# Nanobody variants against a DUF3788 domain-containing protein

A tyrosine on a helix, with a glutamate and a phenylalanine about one turn further along, marked the modelled binding site on this DUF3788 domain-containing protein from Bacillota. The site extended across neighbouring strands and loops to the target's N-terminus.

Target sequence: MYERMLDKAYQPTFDEFTVYCGNTREMFLNLDRFLTGELRSDKLLRFPYGNKYGWGYKYSIKSKHICDVFAEKDAFTVMIKLDNKRFESIYNDLLQYTREFIDYKYPCGDGGWIHYRVLSKEHMEDIKLILNKKVKPF

Starting nanobody (VHH): QWQLVESGGGLVQAGGSLRLSCTASGFTLRRYNVGWYRQTAGNEREWVAFILPRGSAAYADSVKGRFTISRDNAKNTVYLQMNSLKPEDTAVYYCAAEERPPFPDDHWGQGTPVTVSS

The predicted pose of the binder on its target:
Amino acid sequence: MYERMLDKAYQPTFDEFTVYCGNTREMFLNLDRFLTGELRSDKLLRFPYGNKYGWGYKYSIKSKHICDVFAEKDAFTVMIKLDNKRFESIYNDLLQYTREFIDYKYPCGDGGWIHYRVLSKEHMEDIKLILNKKVKPF
Amino acid sequence: QWQLVESGGGLVQAGGSLRLSCTASGFTLRRYNVGWYRQTAGNEREWVAFILPRGSAAYADSVKGRFTISRDNAKNTVYLQMNSLKPEDTAVYYCAAEERPPFPDDHWGQGTPVTVSS
């Protein structure tokens, strides 16, 4: 089982959330600064999907959903939807690891959802490319 | 009934090798993400390796270059090849399978102990 923050009765502080990411803590802090600083999103701590995902941060720009990030032990998962055209525009620039998440995305409209697990620095490079494609003009 | 069973653990001297197996019964691993984790006494579990359905893999920095995760979907099995073992690799090793979104089902094995003596 992924060790997620499943206790709804205990709302973590931001610091507790980042500590839970373990070895990926600095990567999550970097992603948070990218989302809130460069992309100018707002974040909201939520418990949105019952005890399947636990506590996560929803990032949005005004009312537009950008992604959710769920803390996992020594990892975090970025939940993000993107259309097929935007995925295709960067596909060949991504790691095989990342391409496989796109290949098996959950279909939705003209694109789909990925639950991208970040485990290393190279995954960070790819998730930032995907986030740029979602947020910036296409 | 859904089960994951780890095997292949044991006692080995430093520098040696072991191959762990994680076999599913009651469900098909083909569409699952599979991870290996390990736990030492008094500590929380730590991630070791992760493999996607088509074989793309990721590794913890502490095991890169020494451990290889692989899958054989025909045998409904995922392997962890552990080479150049060190005493700090001593732990109980667990495999876990995760189905893809929207709401993954998690399956955990019971663990297989590995002891690396100096």
């Amino acid at each position: 089982m992924y060790e997620r923050m499943l206790d709804k009765a205990y709302q973590p502080t931001f610091d507790e959330f980042t500590v839970y990411c373990g070895n990926t803590r600095e990567m999550f802090l970097n992603l948070d600064r990218f989302l809130t600083g460069e992309l100018r999103s707002d974040k909201l701590l939520r418990f949105p999907y019952g005890n399947k995902y636990g506590w996560g941060y929803k990032y949005s720009i005004k009312s537009k959903h950008i992604c959710d990030v769920f803390a996992e032990k020594d990892a975090f998962t970025v939940m993000i939807k993107l259309d097929n055209k935007r995925f295709e525009s960067i596909y060949n620039d991504l790691l095989q690891y990342t391409r496989e998440f796109i290949d098996y995305k959950y279909p939705c409209g003209d694109g789909g959802w990925i639950h991208y697990r970040v485990l290393s620095k190279e995954h960070m490079e790819d998730i930032k490319l995907i986030l740029n494609k979602k947020v910036k003009p296409f | 009934q859904w089960q994951l069973v780890e095997s292949g653990g044991g006692l080995v001297q430093a520098g040696g090798s072991l191959r762990l197996s994680c076999t599913a019964s009651g469900f098909t691993l083909r569409r699952y993400n599979v991870g290996w984790y390990r736990q030492t006494a008094g500590n929380e579990r730590e991630w070791v390796a992760f493999i996607l359905p088509r074989g793309s893999a990721a590794y913890a920095d502490s095991v890169k270059g020494r451990f290889t995760i692989s899958r054989d979907n025909a045998k409904n099995t995922v392997y962890l090849q552990m080479n150049s073992l060190k005493p700090e690799d001593t732990a109980v090793y667990y495999c876990a399978a995760e189905e893809r979104p929207p709401f993954p089902d998690d399956h955990w094995g019971q663990g297989t102990p590995v002891t690396v003596s100096s």

All structures and outcomes here came from computation, and no affinity was measured. Residues were numbered sequentially along each chain, without an antibody numbering scheme. Each trial was compared with the working design, meaning the best variant up to that point.

## 1. F50G

The change F50G removed a CDR2 aromatic ring that lay against the target's Tyr2, Arg117 and Leu119. With F50G, the binder was expected to bind less tightly, and Phe50 was retained. No reliable complex emerged for the variant. Glycine probably left a gap where the ring had bridged separate segments of the target.

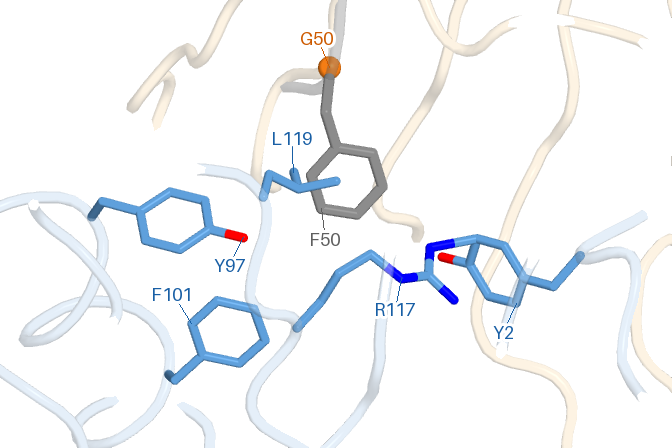
F50G overlaid on the earlier pose, with the old side chain in gray, the new residue in orange and target Tyr2, Tyr97, Phe101, Arg117 and Leu119 in blue. These views use one predicted model apiece and draw its polar contacts as dashes; a bond that most other predictions lack is treated as absent in the text.

## 2. R100P

In CDR3, R100P replaced an arginine that rested on the target's Tyr104 and hydrogen-bonded to its backbone. The R100P variant showed poorer predicted binding and was set aside. Its placement on the target was uncertain. Proline has neither arginine's reach nor its hydrogen-bond donors, and it may also have bent the loop.

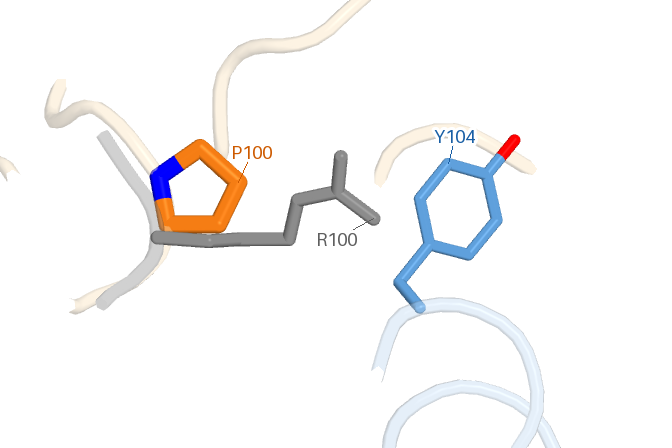
R100P beside target Tyr104.

## 3. L52Y

Leu52 in CDR2 nestled against the target's helical residues Tyr97, Glu100 and Phe101, and L52Y put a phenol ring there. Relative to the working design, L52Y seemed in the prediction to disfavor complex formation, so leucine stayed. The new contacts could not be assigned with confidence, but tyrosine was probably too long and rigid for the space.

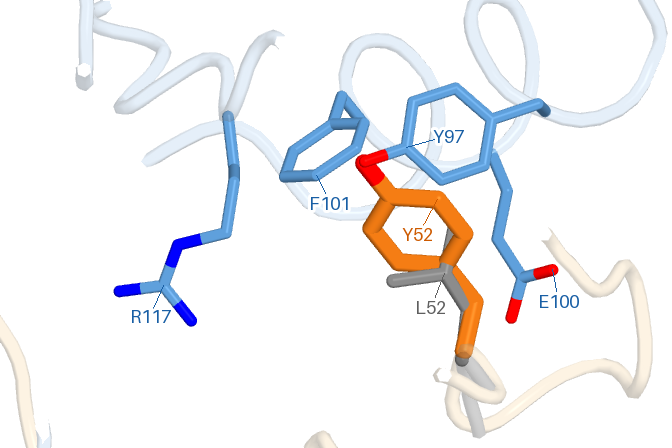
L52Y superimposed on the earlier pose, among target Tyr97, Glu100, Phe101 and Arg117.

## 4. A57W

A57W placed a tryptophan in CDR2 where alanine had only grazed the target's Tyr97. Predicted binding went down with this change, and it was dropped. With no trustworthy pose, the cause remained open, although the bulky indole may have disturbed the shape of CDR2.

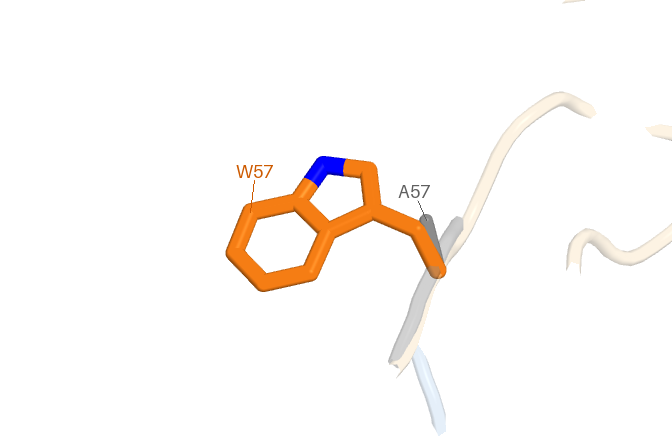
A57W, with no target residue near enough to be drawn.

## 5. F103Y

F103Y added a hydroxyl to a CDR3 phenylalanine that leaned on the target's Lys52. With this change adopted, the target was predicted to be held more tightly, and the variant became the working design.

The binder's Tyr103 made no consistent target contact itself. Its neighbour in the loop, Arg100, gained a hydrogen bond to target Tyr106 and stopped packing against target Tyr104. Binder Glu44 lost its salt bridge to target Lys73, and binder Asp106 its packing on target Met1. The benefit may have come from CDR3 settling differently, though these mixed gains and losses did not clearly explain it.

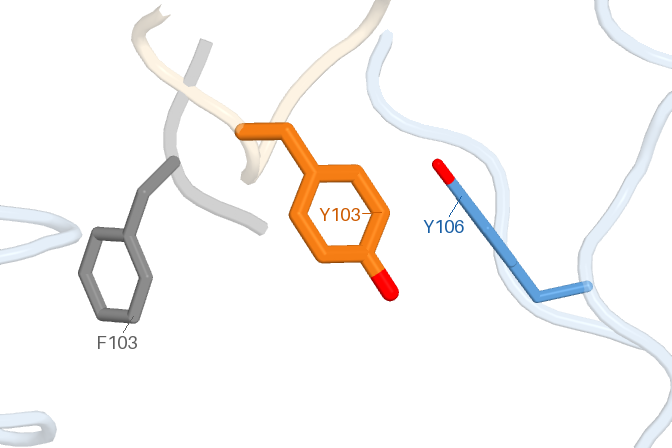
F103Y near target Tyr106, with the old binder laid onto the new pose.

## 6. A58K

The methyl group of Ala58 in CDR2 sat against the target's Tyr97, and A58K exchanged it for a long, positively charged side chain. With A58K, the binder was expected to bind far less tightly, so the change was not kept. The variant had no dependable pose. Lysine may have been too long, or its charge poorly tolerated near the target's Arg117.

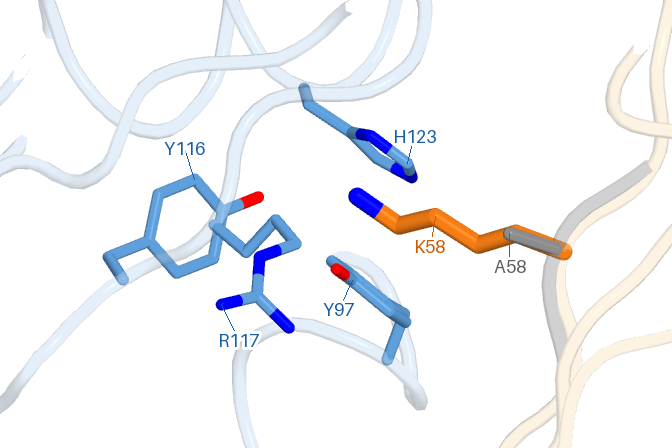
A58K overlaid on the earlier pose, with target Tyr97, Tyr116, Arg117 and His123.

## 7. R100A

R100A shortened the binder's Arg100, which by then hydrogen-bonded to the backbone of target Tyr104 and both bonded to and lay against target Tyr106. The R100A variant showed much poorer computed binding, and arginine remained. No convincing complex was obtained. Since alanine and proline both fell short, loss of the arginine's contacts seemed a better explanation than proline's rigidity alone.

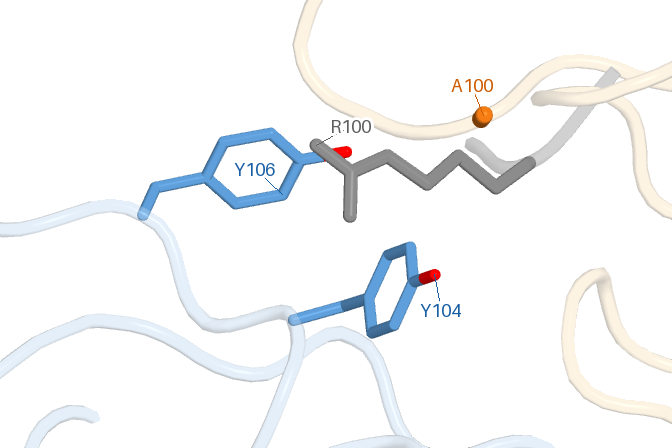
R100A alongside target Tyr104 and Tyr106.

## 8. L52F

L52F introduced phenylalanine where the binder's Leu52 met the target's Tyr97, Glu100 and Phe101. Relative to the working design, the change was predicted to strongly disfavor complex formation and was discarded. The variant could not be placed reliably. Phenylalanine lacks tyrosine's hydroxyl, which suggested that the ring itself fitted badly and that being hydrophobic was not enough.

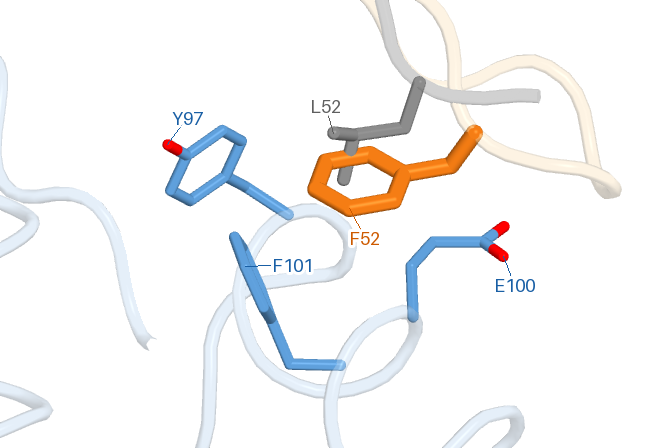
L52F facing target Tyr97, Glu100 and Phe101.

## 9. G35E

G35E added an acidic side chain in CDR1, where glycine had made only glancing contact with the target's Met1. Modelled binding went down sharply, and glycine was kept. No pose was secure enough to reveal new contacts. Position 35 lay on the binder's face toward the target's N-terminus, where glutamate may have lacked room or buried its charge.

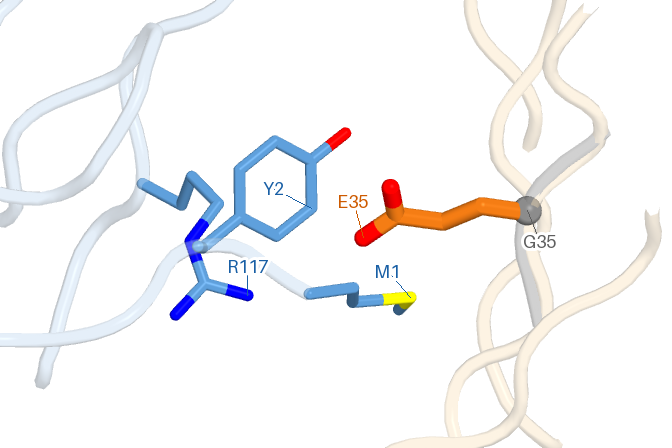
G35E laid onto the earlier pose, near target Met1, Tyr2 and Arg117.

## 10. S56T

S56T added a methyl group to Ser56 in CDR2. That serine fitted against the target's Gln96 and Glu100, hydrogen-bonding to the Gln96 backbone and, through both its hydroxyl and its own backbone, to Glu100. Were S56T adopted, the target was predicted to be held far more weakly, so serine stayed. The resulting geometry was uncertain. Because threonine preserves the hydroxyl, its extra branch had probably crowded this close polar contact.

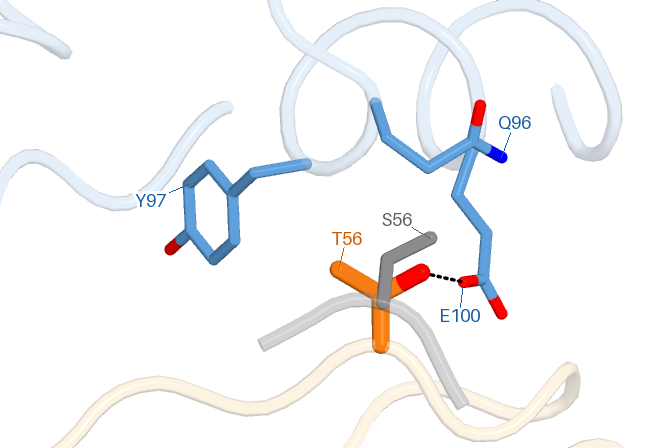
S56T next to target Gln96, Tyr97 and Glu100.

## 11. L52H

L52H offered the target's Tyr97, Glu100 and Phe101 an imidazole in place of the binder's leucine. With L52H, the binder was expected to bind much less tightly, and the working design was unchanged. No credible pose resulted. Histidine is smaller and more polar than phenylalanine, yet every ring tried here fared poorly, pointing to a preference for leucine's branched aliphatic shape.

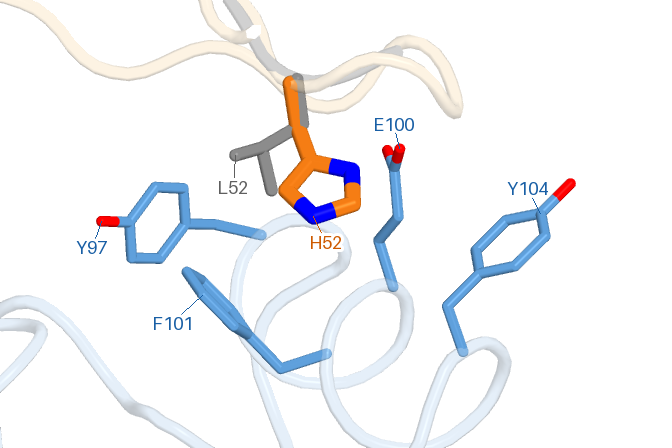
L52H superimposed on the earlier pose, with target Tyr97, Glu100, Phe101 and Tyr104.

## 12. D106S

Asp106 in CDR3 hydrogen-bonded to the backbone of the target's Met1, and D106S made it smaller and neutral. The D106S variant showed better predicted binding, and the change joined F103Y in the working design. Serine merely brushed Met1, so no new contact accounted for the gain. Removing a carboxylate may have lowered the cost of shedding water at the interface.

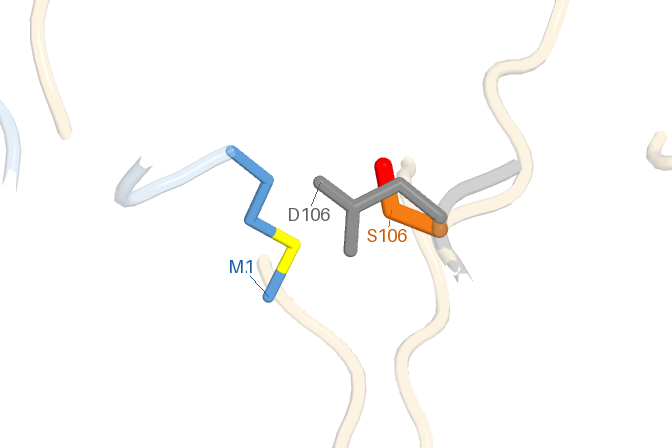
D106S beside target Met1.

## 13. R54N

R54N replaced a CDR2 arginine that lay along the target's Glu100 and Tyr104, formed a salt bridge with its Asp103 and made a backbone hydrogen bond to Glu100. Relative to the working design, R54N seemed to greatly disfavor the modelled complex and was rejected. Its contacts could not be established. Asparagine presumably lacked both the charge for this acidic patch and the length to cover the tyrosine.

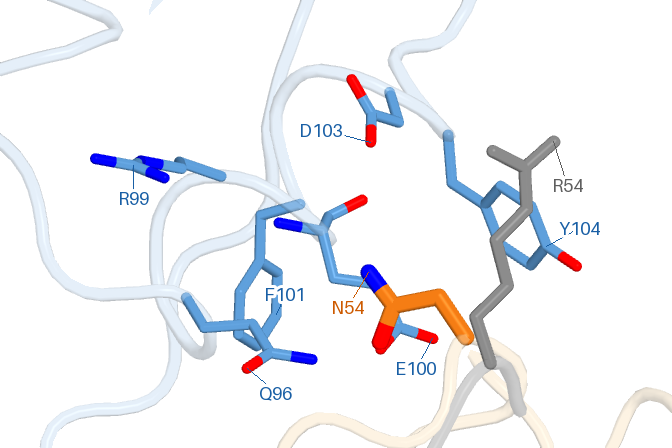
R54N overlaid on the earlier pose, with target Gln96, Arg99, Glu100, Phe101, Asp103 and Tyr104.

## 14. A58T

A58T put a small, hydroxyl-bearing side chain where the binder's Ala58 touched the target's Tyr97. Computed binding went up, and A58T was carried forward with F103Y and D106S.

Thr58 preserved the Tyr97 contact, packed against target His123 and hydrogen-bonded to target Glu122 and His123. Binder Ser56 lost its bond to the backbone of target Gln96. Unlike lysine, threonine was apparently compact enough to fit while reaching polar partners that alanine could not use.

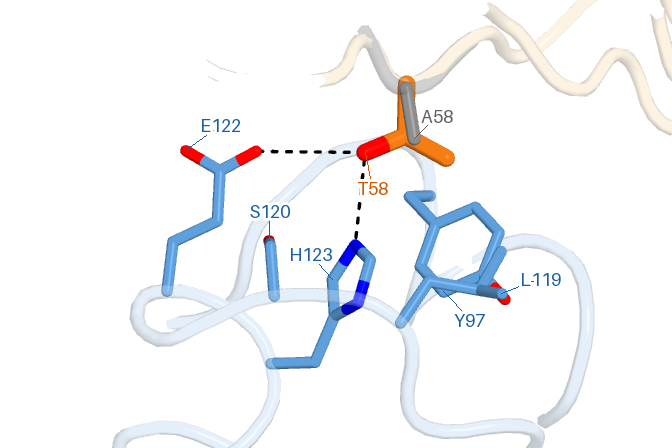
A58T among target Tyr97, Leu119, Ser120, Glu122 and His123.

## 15. G35M

G35M gave a flexible, nonpolar side chain to the binder's Gly35, which at this stage had no persistent target contact. Were G35M adopted, the target was expected to be held much more weakly, so it was left out.

The new methionine pressed against the target's Met1 and Tyr2. Binder Trp47 gained a hydrogen bond to Tyr2 and binder Ser56 regained its bond to the target's Gln96 backbone, while binder Glu98 lost its packing on Tyr2. These contacts did not explain so large a drop. Taken with G35E, the result suggested that bulk here, charged or not, crowded the target's N-terminus.

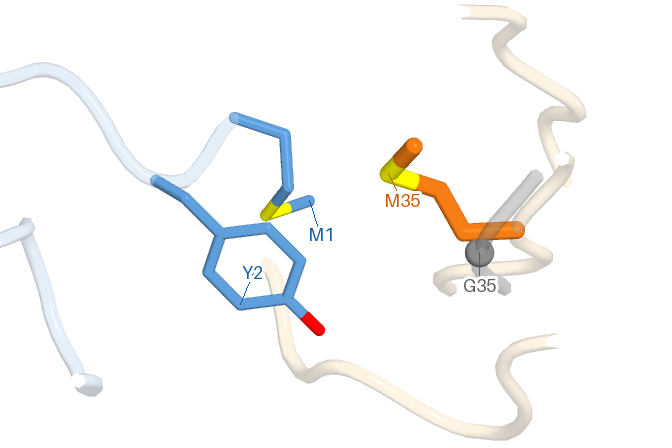
G35M next to target Met1 and Tyr2.

## 16. P104V

P104V exchanged a CDR3 proline, which rested against the target's Lys52, for valine. With P104V, the binder was expected to bind about as tightly as before, and the working design kept proline. Valine also rested against Lys52, suggesting that either small nonpolar residue could serve.

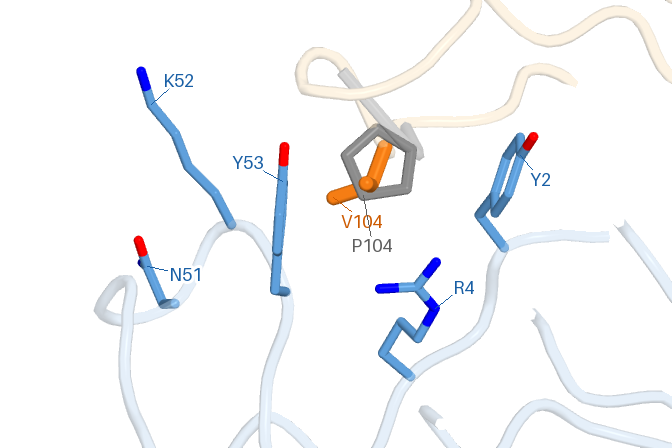
P104V with target Tyr2, Arg4, Asn51, Lys52 and Tyr53.

## The final design and what the predictions favored

The best design overall combined A58T, F103Y and D106S. Its predicted binding was far better than that of the starting nanobody, and its interface was modelled with confidence.

Final sequence: QWQLVESGGGLVQAGGSLRLSCTASGFTLRRYNVGWYRQTAGNEREWVAFILPRGSATYADSVKGRFTISRDNAKNTVYLQMNSLKPEDTAVYYCAAEERPPYPDSHWGQGTPVTVSS

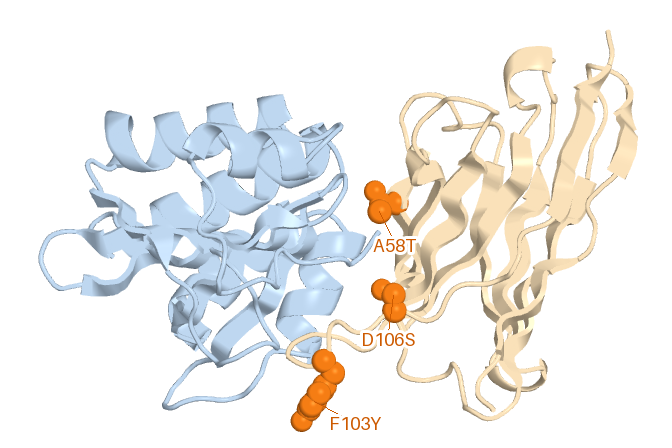
The whole final complex, with the target in pale blue, the binder in pale orange and side chains that differ from the start as orange spheres.

The predictions favored a CDR2 closely fitted to the target helix around Tyr97 and Glu100. On the binder, this meant an aromatic Phe50, an aliphatic Leu52, a long, cationic Arg54, a small, unbranched Ser56, and a compact Thr58 able to hydrogen-bond with the target's Glu122 and His123.

In CDR3, they favored Arg100 reaching the target's Tyr104 and Tyr106, along with tyrosine at binder position 103 and serine at 106, both probably acting indirectly. Binder position 104 accepted proline or valine. The binder's Pro101, Pro102 and Glu98 and its framework residues Tyr37, Trp47, Lys64 and Trp108 also met the target, but were never varied.

The binder changes to avoid, on these predictions, were rings at 52, a branch at 56, tryptophan at 57, lysine at 58, long side chains in place of Gly35, and shortening of Phe50, Arg54 or Arg100.